Replacing residues in a nanobody against phosphoribosyl-AMP cyclohydrolase

The target is a bacterial phosphoribosyl-AMP cyclohydrolase: MIKIDWKKQGGLLPAIAQDVETKEVLMLAYVNKDALRLSFETGYAHYYSRSRDQLWKKGETSGHLQKIVSVFLDCDGDTILYLVNQTGAACHTGERTCFFTRLEDVGESDT

The starting nanobody, numbered sequentially along its chain, is: QVQLQESGGGLVQAGGSLRLSCAASGNISSREYMGWYRQAPGKEREFVAAIMLSGLTFYADSVKGRFTISRDNAKNTVYLQMNSLKPEDTAVYYCASAFPSYWGQGTQVTVSS

The two are predicted to dock like this:
Amino acid sequence: MIKIDWKKQGGLLPAIAQDVETKEVLMLAYVNKDALRLSFETGYAHYYSRSRDQLWKKGETSGHLQKIVSVFLDCDGDTILYLVNQTGAACHTGERTCFFTRLEDVGESDT
Amino acid sequence: QVQLQESGGGLVQAGGSLRLSCAASGNISSREYMGWYRQAPGKEREFVAAIMLSGLTFYADSVKGRFTISRDNAKNTVYLQMNSLKPEDTAVYYCASAFPSYWGQGTQVTVSS
Repeated sequence: MIKIDWKKQGGLLPAIAQDVETKEVLMLAYVNKDALRLSFETGYAHYYSRSRDQLWKKGETSGHLQKIVSVFLDCDGDTILYLVNQTGAACHTGERTCFFTRLEDVGESDT
Repeated sequence: QVQLQESGGGLVQAGGSLRLSCAASGNISSREYMGWYRQAPGKEREFVAAIMLSGLTFYADSVKGRFTISRDNAKNTVYLQMNSLKPEDTAVYYCASAFPSYWGQGTQVTVSS
């Protein structure tokens, strides 16, 4: 059985949310142990924000919850996939997914 | 509907061991998440350990390496083996299933120095 190696990843794993119906990749965020456990305990996706140093339940304020259907670990044991029923928009911009801009449509960087 | 009953609590000296059991009435083999929580006087209930049907386990940092959660689905029972007990482990320990939540009545663990 593949095990999650929390130490190798500094206590965080990337987590991809995918819409179980449409198959759209909705977003990518991070989970620590507590976020993953809360996702299992509640049936709704939880994540960890390093910038805010806090756990968060996706959609808690907006109502755009991610009800978990299945959770997968990738073949290397270092990435989580949440298959979810997504209510409303997954992105804070109001878009269904966070991946709505094609890279070829981006102008020259002015960074 | 599931009813949970904890047993195995008691008084033990620091450094000692106890094994808690959580017997379920009803079929716990359909319950993905089973957990142990504890509450010391004047404190909020806190997470201790959890186990999934797959065998995936979670532990609070304060008990990691000392406590071991296990489940025997054929016996409808979840166990918590507690080793190297400390006075700060003193609390009422609760067994719980999640989604929907069912809780036991709790069993007292008291660790004397």

All structures and effects here are computed, so a prediction, not an assay, decides each verdict.

The first step is Phe58Tyr, in the binder's CDR2, where phenylalanine rests against the target's Leu36, Arg37 and Phe40. Is the variant predicted to bind more strongly than its parent sequence, or more weakly? Far more weakly. It has no reliable placement on the target. Tyrosine adds only a hydroxyl, so this polar tip may be crowded or buried without a partner.

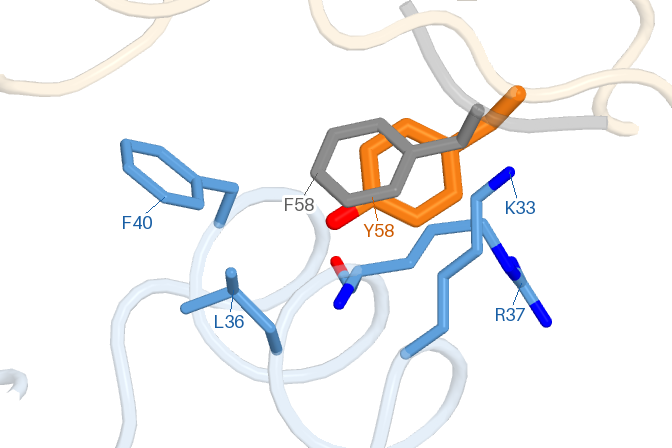
Phe58Tyr beside the target's Lys33, Leu36, Arg37 and Phe40, with the old side chain gray, the new one orange and target residues blue. Dashes in these pictures mark polar contacts in a single prediction; the discussion ignores those that don't recur across predictions.

Next come Tyr33Trp and Phe58Pro. The binder's Tyr33, in CDR1, hydrogen-bonds to the target's Arg37 and lies against Arg37, Phe40 and Glu41, while Phe58 covers the patch just described. Does the pair weaken or strengthen the modelled grip? It weakens it greatly, leaving the binding position uncertain. Proline removes a broad ring and constrains the backbone, and tryptophan changes the shape of a hydrogen-bonding side chain. Either could be responsible.

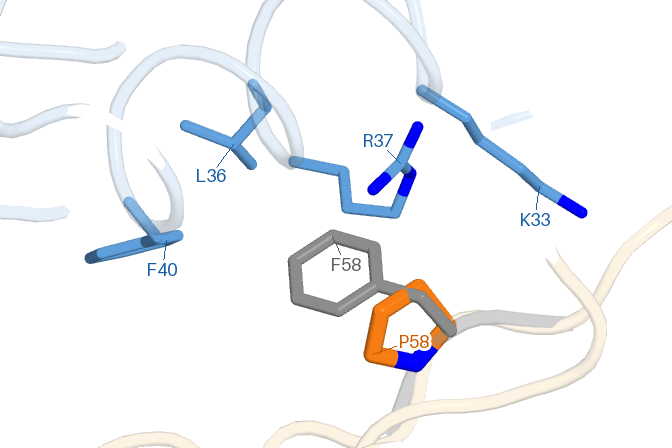
Phe58Pro, laid onto the earlier pose, near the target's Lys33, Leu36, Arg37 and Phe40.

Another step combines Phe58Pro with Met52Lys, also in CDR2. Both original residues touch the target's Phe40. Is this expected to help or hurt? It hurts badly, and no convincing complex forms. Lysine may bring an unpaired charge to a nonpolar contact, but its effect cannot be separated from that of the proline.

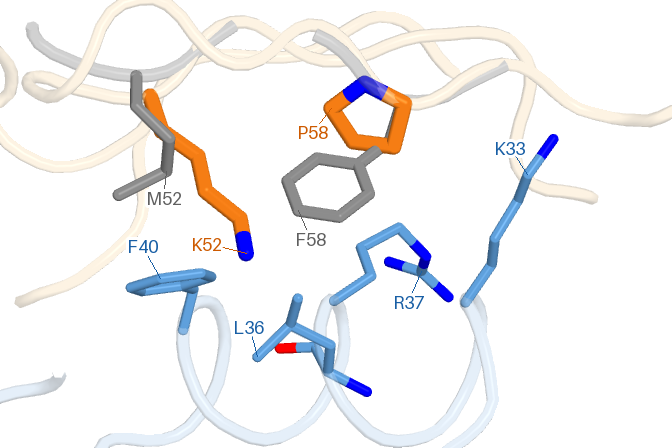
Phe58Pro and Met52Lys, laid onto the earlier pose, near the target's Lys33, Leu36, Arg37 and Phe40.

Now Leu56Glu accompanies Phe58Tyr. The binder's Leu56 is another CDR2 residue that, like Phe58, leans on the target's Phe40. Are these replacements likely to hurt the predicted interaction? Yes, severely, and the nanobody cannot be placed with confidence. Phe58Tyr does this alone, so all we learn about the glutamate is that it offers no rescue.

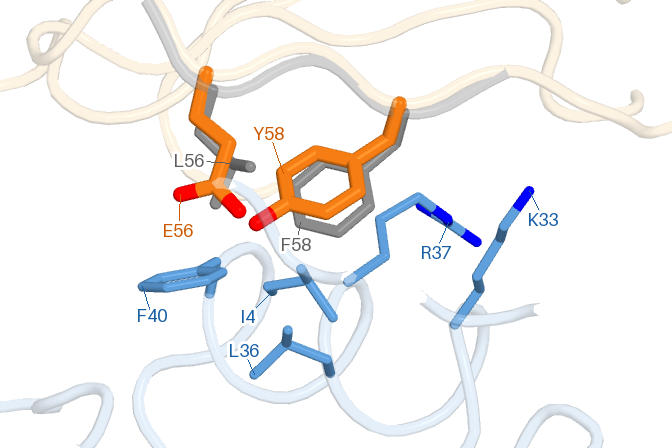
Phe58Tyr and Leu56Glu, laid onto the earlier pose, near the target's Ile4, Lys33, Leu36, Arg37 and Phe40.

Met52Gly and Phe58Ser put small residues in place of two that meet the target's Leu36, Arg37 and Phe40 between them. Does computed binding go up, go down or stay flat? Far down, with no dependable pose. Removing so much nonpolar surface probably leaves the patch poorly covered, though each replacement's share is unknown.

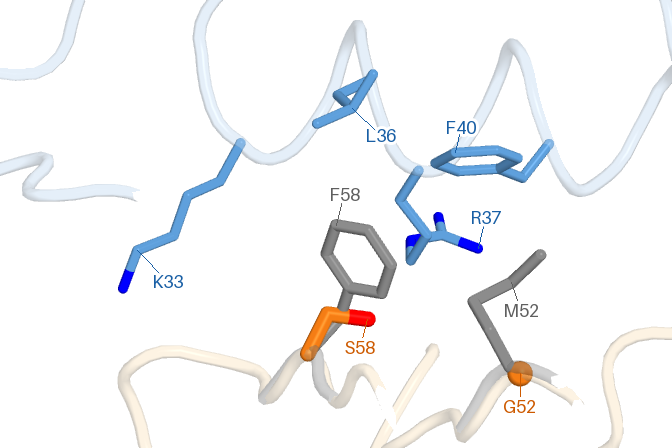
Phe58Ser and Met52Gly, laid onto the earlier pose, near the target's Lys33, Leu36, Arg37 and Phe40.

Phe58Trp changes only the ring that lies against the target's Leu36, Arg37 and Phe40. Which direction does predicted binding move? Upward, and this variant becomes the parent sequence. Trp58 keeps those contacts, extends to the target's Lys33 and hydrogen-bonds to its backbone. The binder's Lys64 also no longer sits near the like charge of Lys33. Tryptophan probably suits the site because it offers a wider nonpolar face and a ring NH that can reach a partner, as tyrosine's hydroxyl apparently cannot.

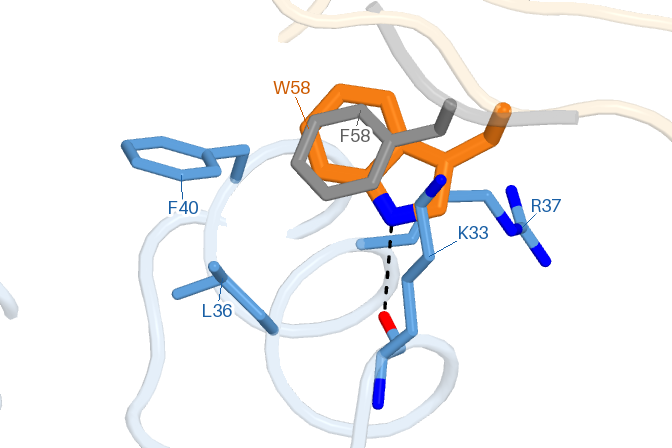
Phe58Trp beside the target's Lys33, Leu36, Arg37 and Phe40.

With Trp58 in place, the next step is Leu56Tyr. The leucine now only grazes the target's Ile4, Leu36 and Phe40. Should we expect a stronger binder or a weaker one? A weaker one. Yet Tyr56 settles against the target's Ile4 and hydrogen-bonds to Trp6, and the binder's framework Tyr37 gains a hydrogen bond to the target's Arg37. These contacts do not explain the loss, a reminder that added contacts need not improve a design.

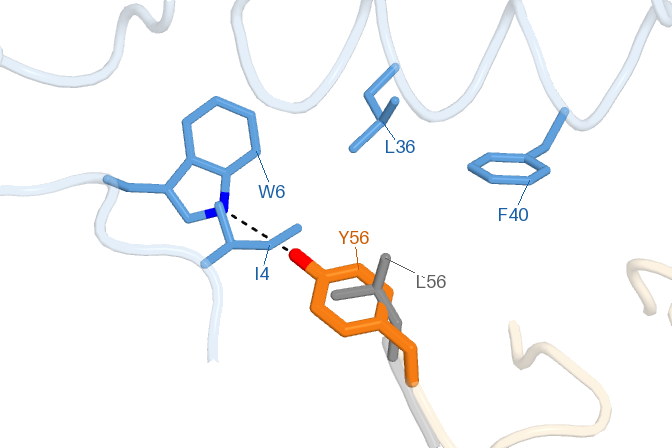
Leu56Tyr beside the target's Ile4, Trp6, Leu36 and Phe40.

Leu56His replaces the same lightly engaged leucine, together with Phe99Ala in CDR3, where the binder's phenylalanine touches the target's Gly43. Does the modelled grip loosen or tighten? It loosens sharply, and the pose becomes unreliable. Both replacements reduce hydrophobic character around the interface, which may matter, but neither is tested alone.

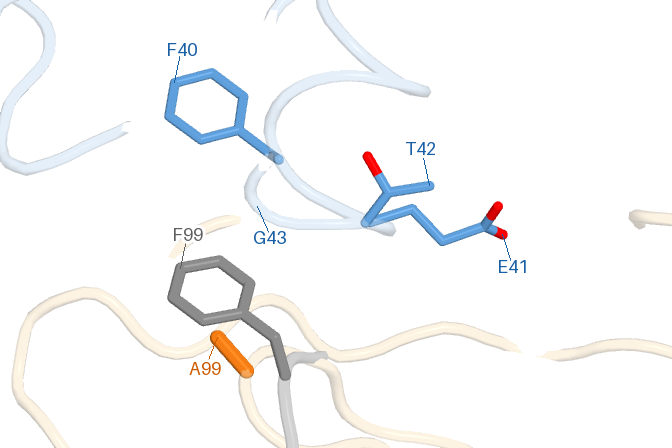
Phe99Ala, laid onto the earlier pose, near the target's Phe40, Glu41, Thr42 and Gly43.

Consider Tyr33Asn with Thr57Ala. The binder's Tyr33 supplies a ring and a hydrogen bond at the target's Arg37, while Thr57, in CDR2, bonds through its backbone to the target's Lys33. Does the prediction say they help or hurt? They hurt greatly, and no trustworthy arrangement emerges. Alanine retains the backbone groups for such a bond, so the lost tyrosine is the likelier cause, although a pair cannot establish that.

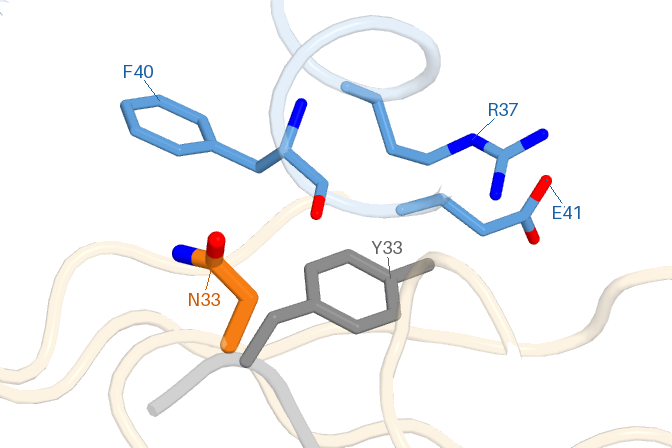
Tyr33Asn from the paired variant, laid onto the earlier pose, near the target's Arg37, Phe40 and Glu41.

The following step makes Tyr33Asn alone, replacing the ring that meets the target's Arg37, Phe40 and Glu41 while keeping Thr57. Is it likely to harm the computed interaction? Yes, heavily, and again the placement is uncertain. This replacement is therefore enough to cause a large loss. Asparagine can form hydrogen bonds, but it probably lacks tyrosine's reach and flat surface.

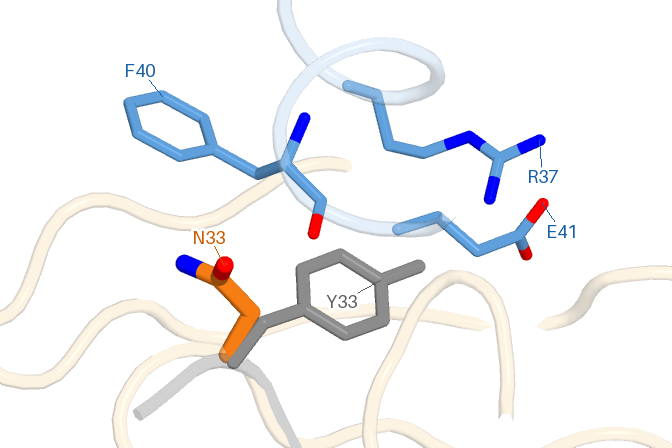
Tyr33Asn alone, laid onto the earlier pose, near the target's Arg37, Phe40 and Glu41.

Tyr33Arg comes with Ala98Pro, in CDR3. The binder's tyrosine and alanine both touch the target's Glu41, and the tyrosine also meets Arg37 and Phe40. Is predicted binding up, down or flat? Steeply down, without a credible pose. Arginine could in principle pair with Glu41, but it would also approach the positive Arg37, and proline may distort the loop. The two effects remain entangled.

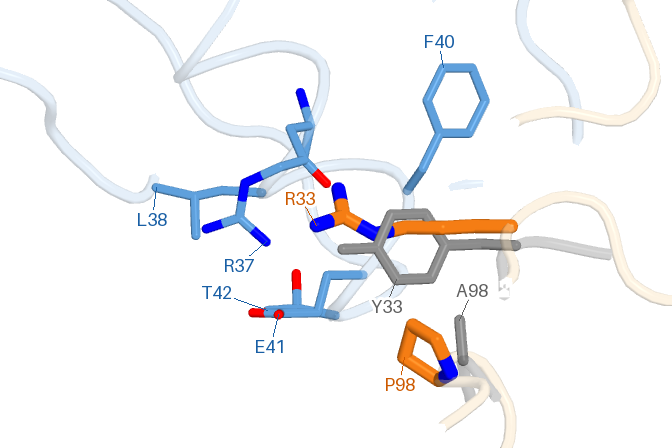
Tyr33Arg and Ala98Pro, laid onto the earlier pose, near the target's Arg37, Leu38, Phe40, Glu41 and Thr42.

Tyr33Ile and Ala98Leu put branched hydrophobic side chains at those same two positions beside the target's Glu41. Which way does modelled binding move? A long way downward, with no settled position on the target. Isoleucine has neither tyrosine's ring nor its hydroxyl, and leucine may crowd the space that alanine occupies. Nonpolar bulk alone seems insufficient here.

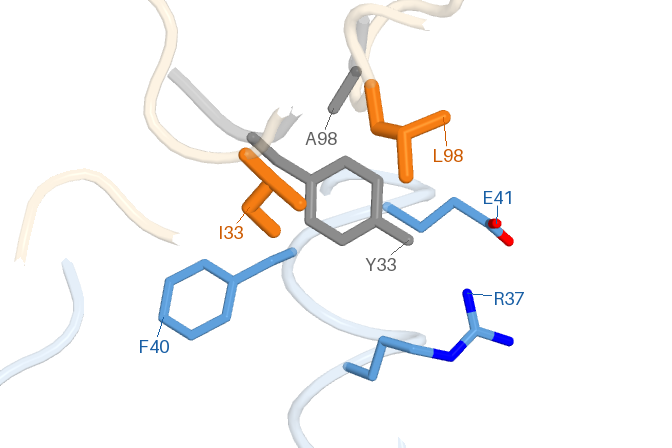
Tyr33Ile and Ala98Leu, laid onto the earlier pose, near the target's Arg37, Phe40 and Glu41.

Back in CDR2, Met52Leu is paired with Thr57Asp. The methionine touches the target's Phe40, and the threonine's backbone bonds to the target's Lys33. Is the predicted binder stronger or weaker than the parent sequence? Stronger, and both replacements are carried forward. Leu52 and Asp57 make the same contacts as their predecessors, so the contacts do not account for the gain. Leucine is less flexible, and aspartate puts a negative charge near a lysine, but neither can be credited separately.

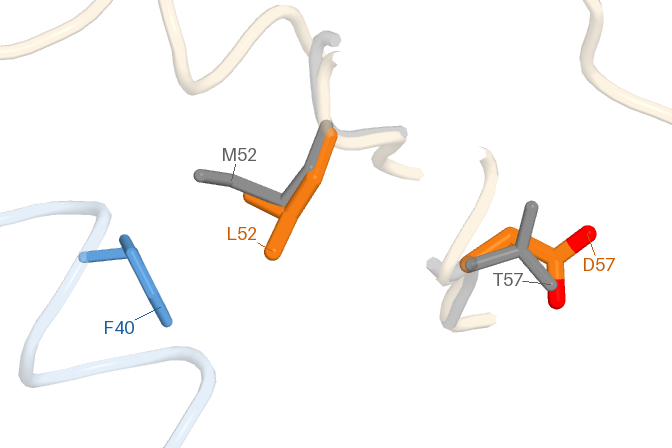
Met52Leu and Thr57Asp, shown with the target's Phe40.

In this parent sequence, Tyr33His substitutes a smaller aromatic ring for the one that bonds to the target's Arg37 and touches Phe40 and Glu41. Does that strengthen or weaken the expected grip? It weakens it. His33 touches only Phe40, and the nanobody shifts. The binder's Phe47 moves from Arg37 to Glu41, its Tyr37 now bonds to the backbone of Glu41, and its Trp58 gains a hydrogen bond to that glutamate. Asp57 loses its bond to the target's Lys33. Histidine is probably too short to hold the original arrangement.

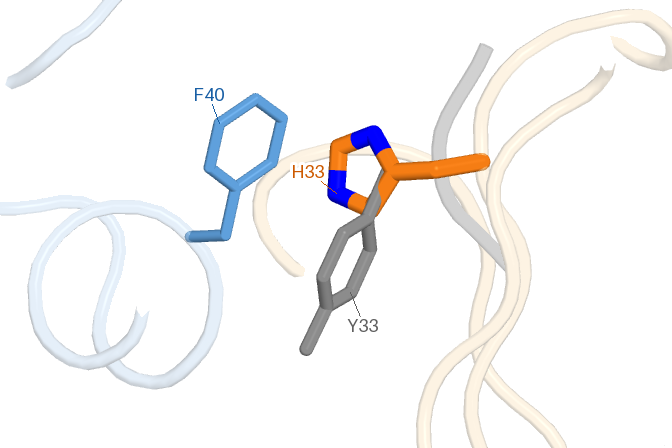
Tyr33His beside the target's Phe40, with the old binder laid onto the new pose.

The next step joins Glu32Met in CDR1 with Phe99Val in CDR3. The binder's Glu32 lies against the target's Phe40, and Phe99 now touches the target's Thr42, Gly43 and Lys67. Do they help or hurt predicted binding? They help, and both enter the parent sequence. Met32 stays on Phe40, while Val99 only brushes the stretch from Phe40 to Gly43. Methionine plausibly suits an aromatic neighbor better than a charged glutamate does, though the smaller valine may also contribute.

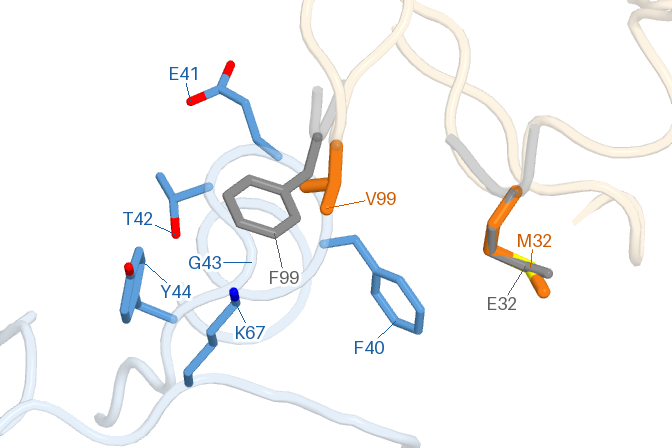
Phe99Val and Glu32Met beside the target's Phe40, Glu41, Thr42, Gly43, Tyr44 and Lys67.

Tyr33Phe keeps the ring that lies against the target's Arg37, Phe40 and Glu41 and removes the hydroxyl. Is the modelled interaction likely to suffer? Yes, greatly, and the complex is no longer predicted with confidence. Since only the hydroxyl differs, its apparent hydrogen bond to Arg37 is probably central. Together with the asparagine and histidine results, this suggests that the site needs a polar group held at tyrosine's distance.

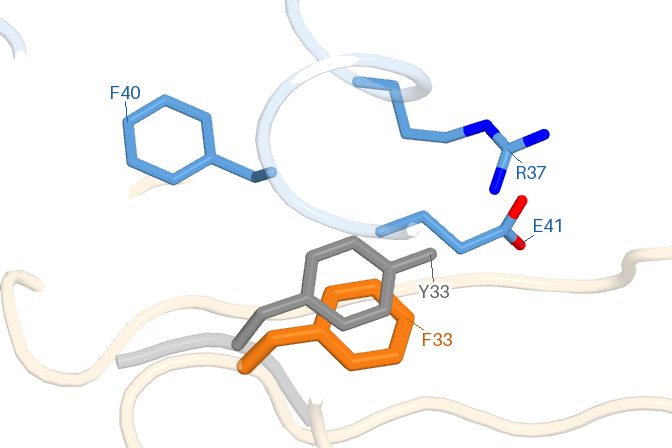
Tyr33Phe, laid onto the earlier pose, near the target's Arg37, Phe40 and Glu41.

Trp58Asp puts an acid in place of the ring that bonds to the backbone of the target's Lys33 and rests on Lys33, Leu36 and Arg37. Up, down or flat for computed binding? Far down, with no well-defined pose. Although two of those neighbors are positively charged, a short carboxylate apparently cannot replace a broad ring and its hydrogen-bond donor.

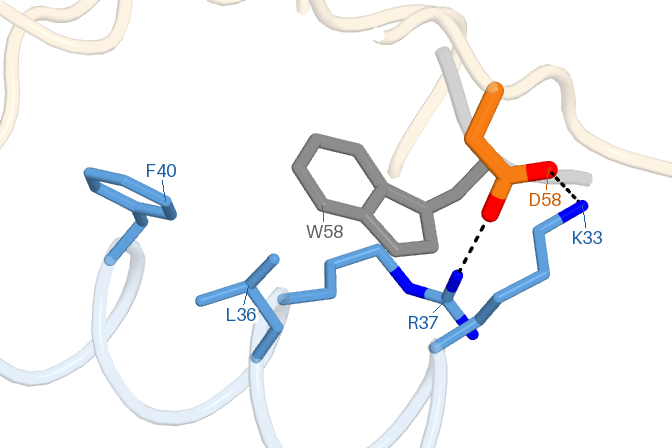
Trp58Asp beside the target's Lys33, Leu36, Arg37 and Phe40.

Leu52Met restores the original residue against the target's Phe40, while Ala98Met lengthens the side chain touching Glu41. Where does predicted binding move? Nowhere; it stays about level, and the parent sequence is kept. Each methionine retains its predecessor's contact, and the binder's Val99 sits more firmly against the target's Gly43. Both positions seem to accept a flexible side chain, although opposing effects could be cancelling.

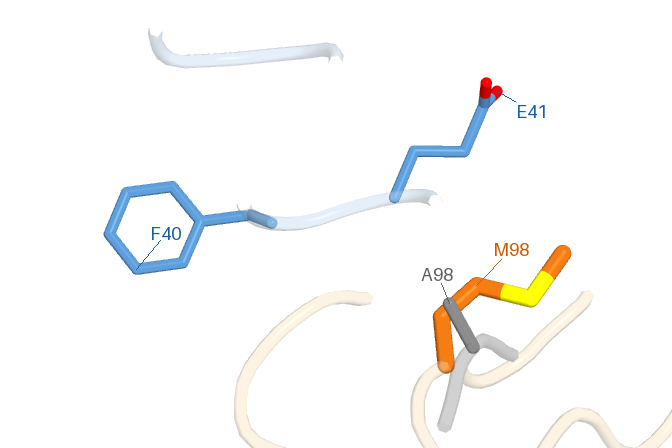
Ala98Met beside the target's Phe40 and Glu41.

Ala98Tyr places a large ring where the binder's alanine touches the target's Glu41. Is the expected result a stronger binder or a weaker one? A weaker one, so alanine stays. Tyr98 still touches Glu41 and gains no new partner, leaving the contacts silent on the cause. A rigid ring may be harder to accommodate than a flexible methionine.

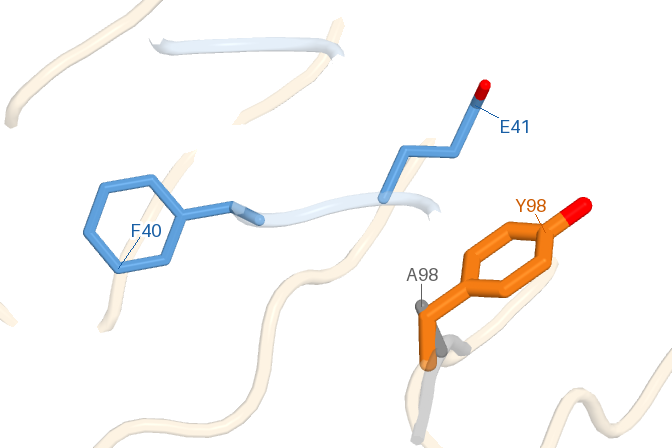
Ala98Tyr beside the target's Phe40 and Glu41.

The best design carries Glu32Met, Met52Leu, Thr57Asp, Phe58Trp and Phe99Val. It has a confidently modelled interface and is predicted to bind far better than the starting nanobody.

Its sequence is: QVQLQESGGGLVQAGGSLRLSCAASGNISSRMYMGWYRQAPGKEREFVAAILLSGLDWYADSVKGRFTISRDNAKNTVYLQMNSLKPEDTAVYYCASAVPSYWGQGTQVTVSS

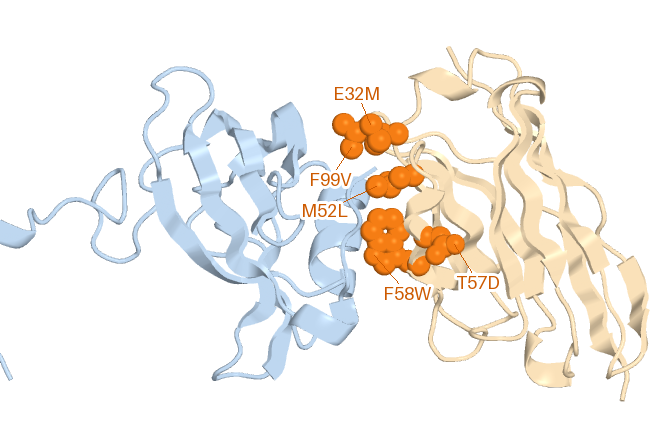
The whole final complex, with the target pale blue, the binder pale orange and the side chains that differ from the start as orange spheres.

The predictions favor a binder that covers the target's helical face formed by Lys33, Leu36, Arg37, Phe40 and Glu41 with two particular aromatic residues. Binder position 33 calls for tyrosine, whose ring meets Arg37, Phe40 and Glu41 and whose hydroxyl appears to bond to Arg37. Position 58 does best with tryptophan, which lies over Lys33, Leu36 and Arg37 and bonds to the backbone of Lys33.

Around these, the favored design sets the nonpolar Met32 and Leu52 against the target's Phe40 and keeps a backbone bond from Asp57 to the target's Lys33. Those three residues and Val99 arrive in pairs, so their individual value is uncertain. The framework's Tyr37 and Phe47, never replaced, meet the target's Glu41 and Arg37 respectively, and a small alanine suffices at binder position 98.

The predictions argue against shortening the binder's Tyr33 or removing its hydroxyl, against tyrosine or aspartate at position 58, and against tyrosine at 56 or 98. Proline and other small residues at 58 also look unpromising, though they appear only in combinations. On this surface, the exact shape of a ring and the placement of its polar group seem to matter more than added bulk or opposite charge.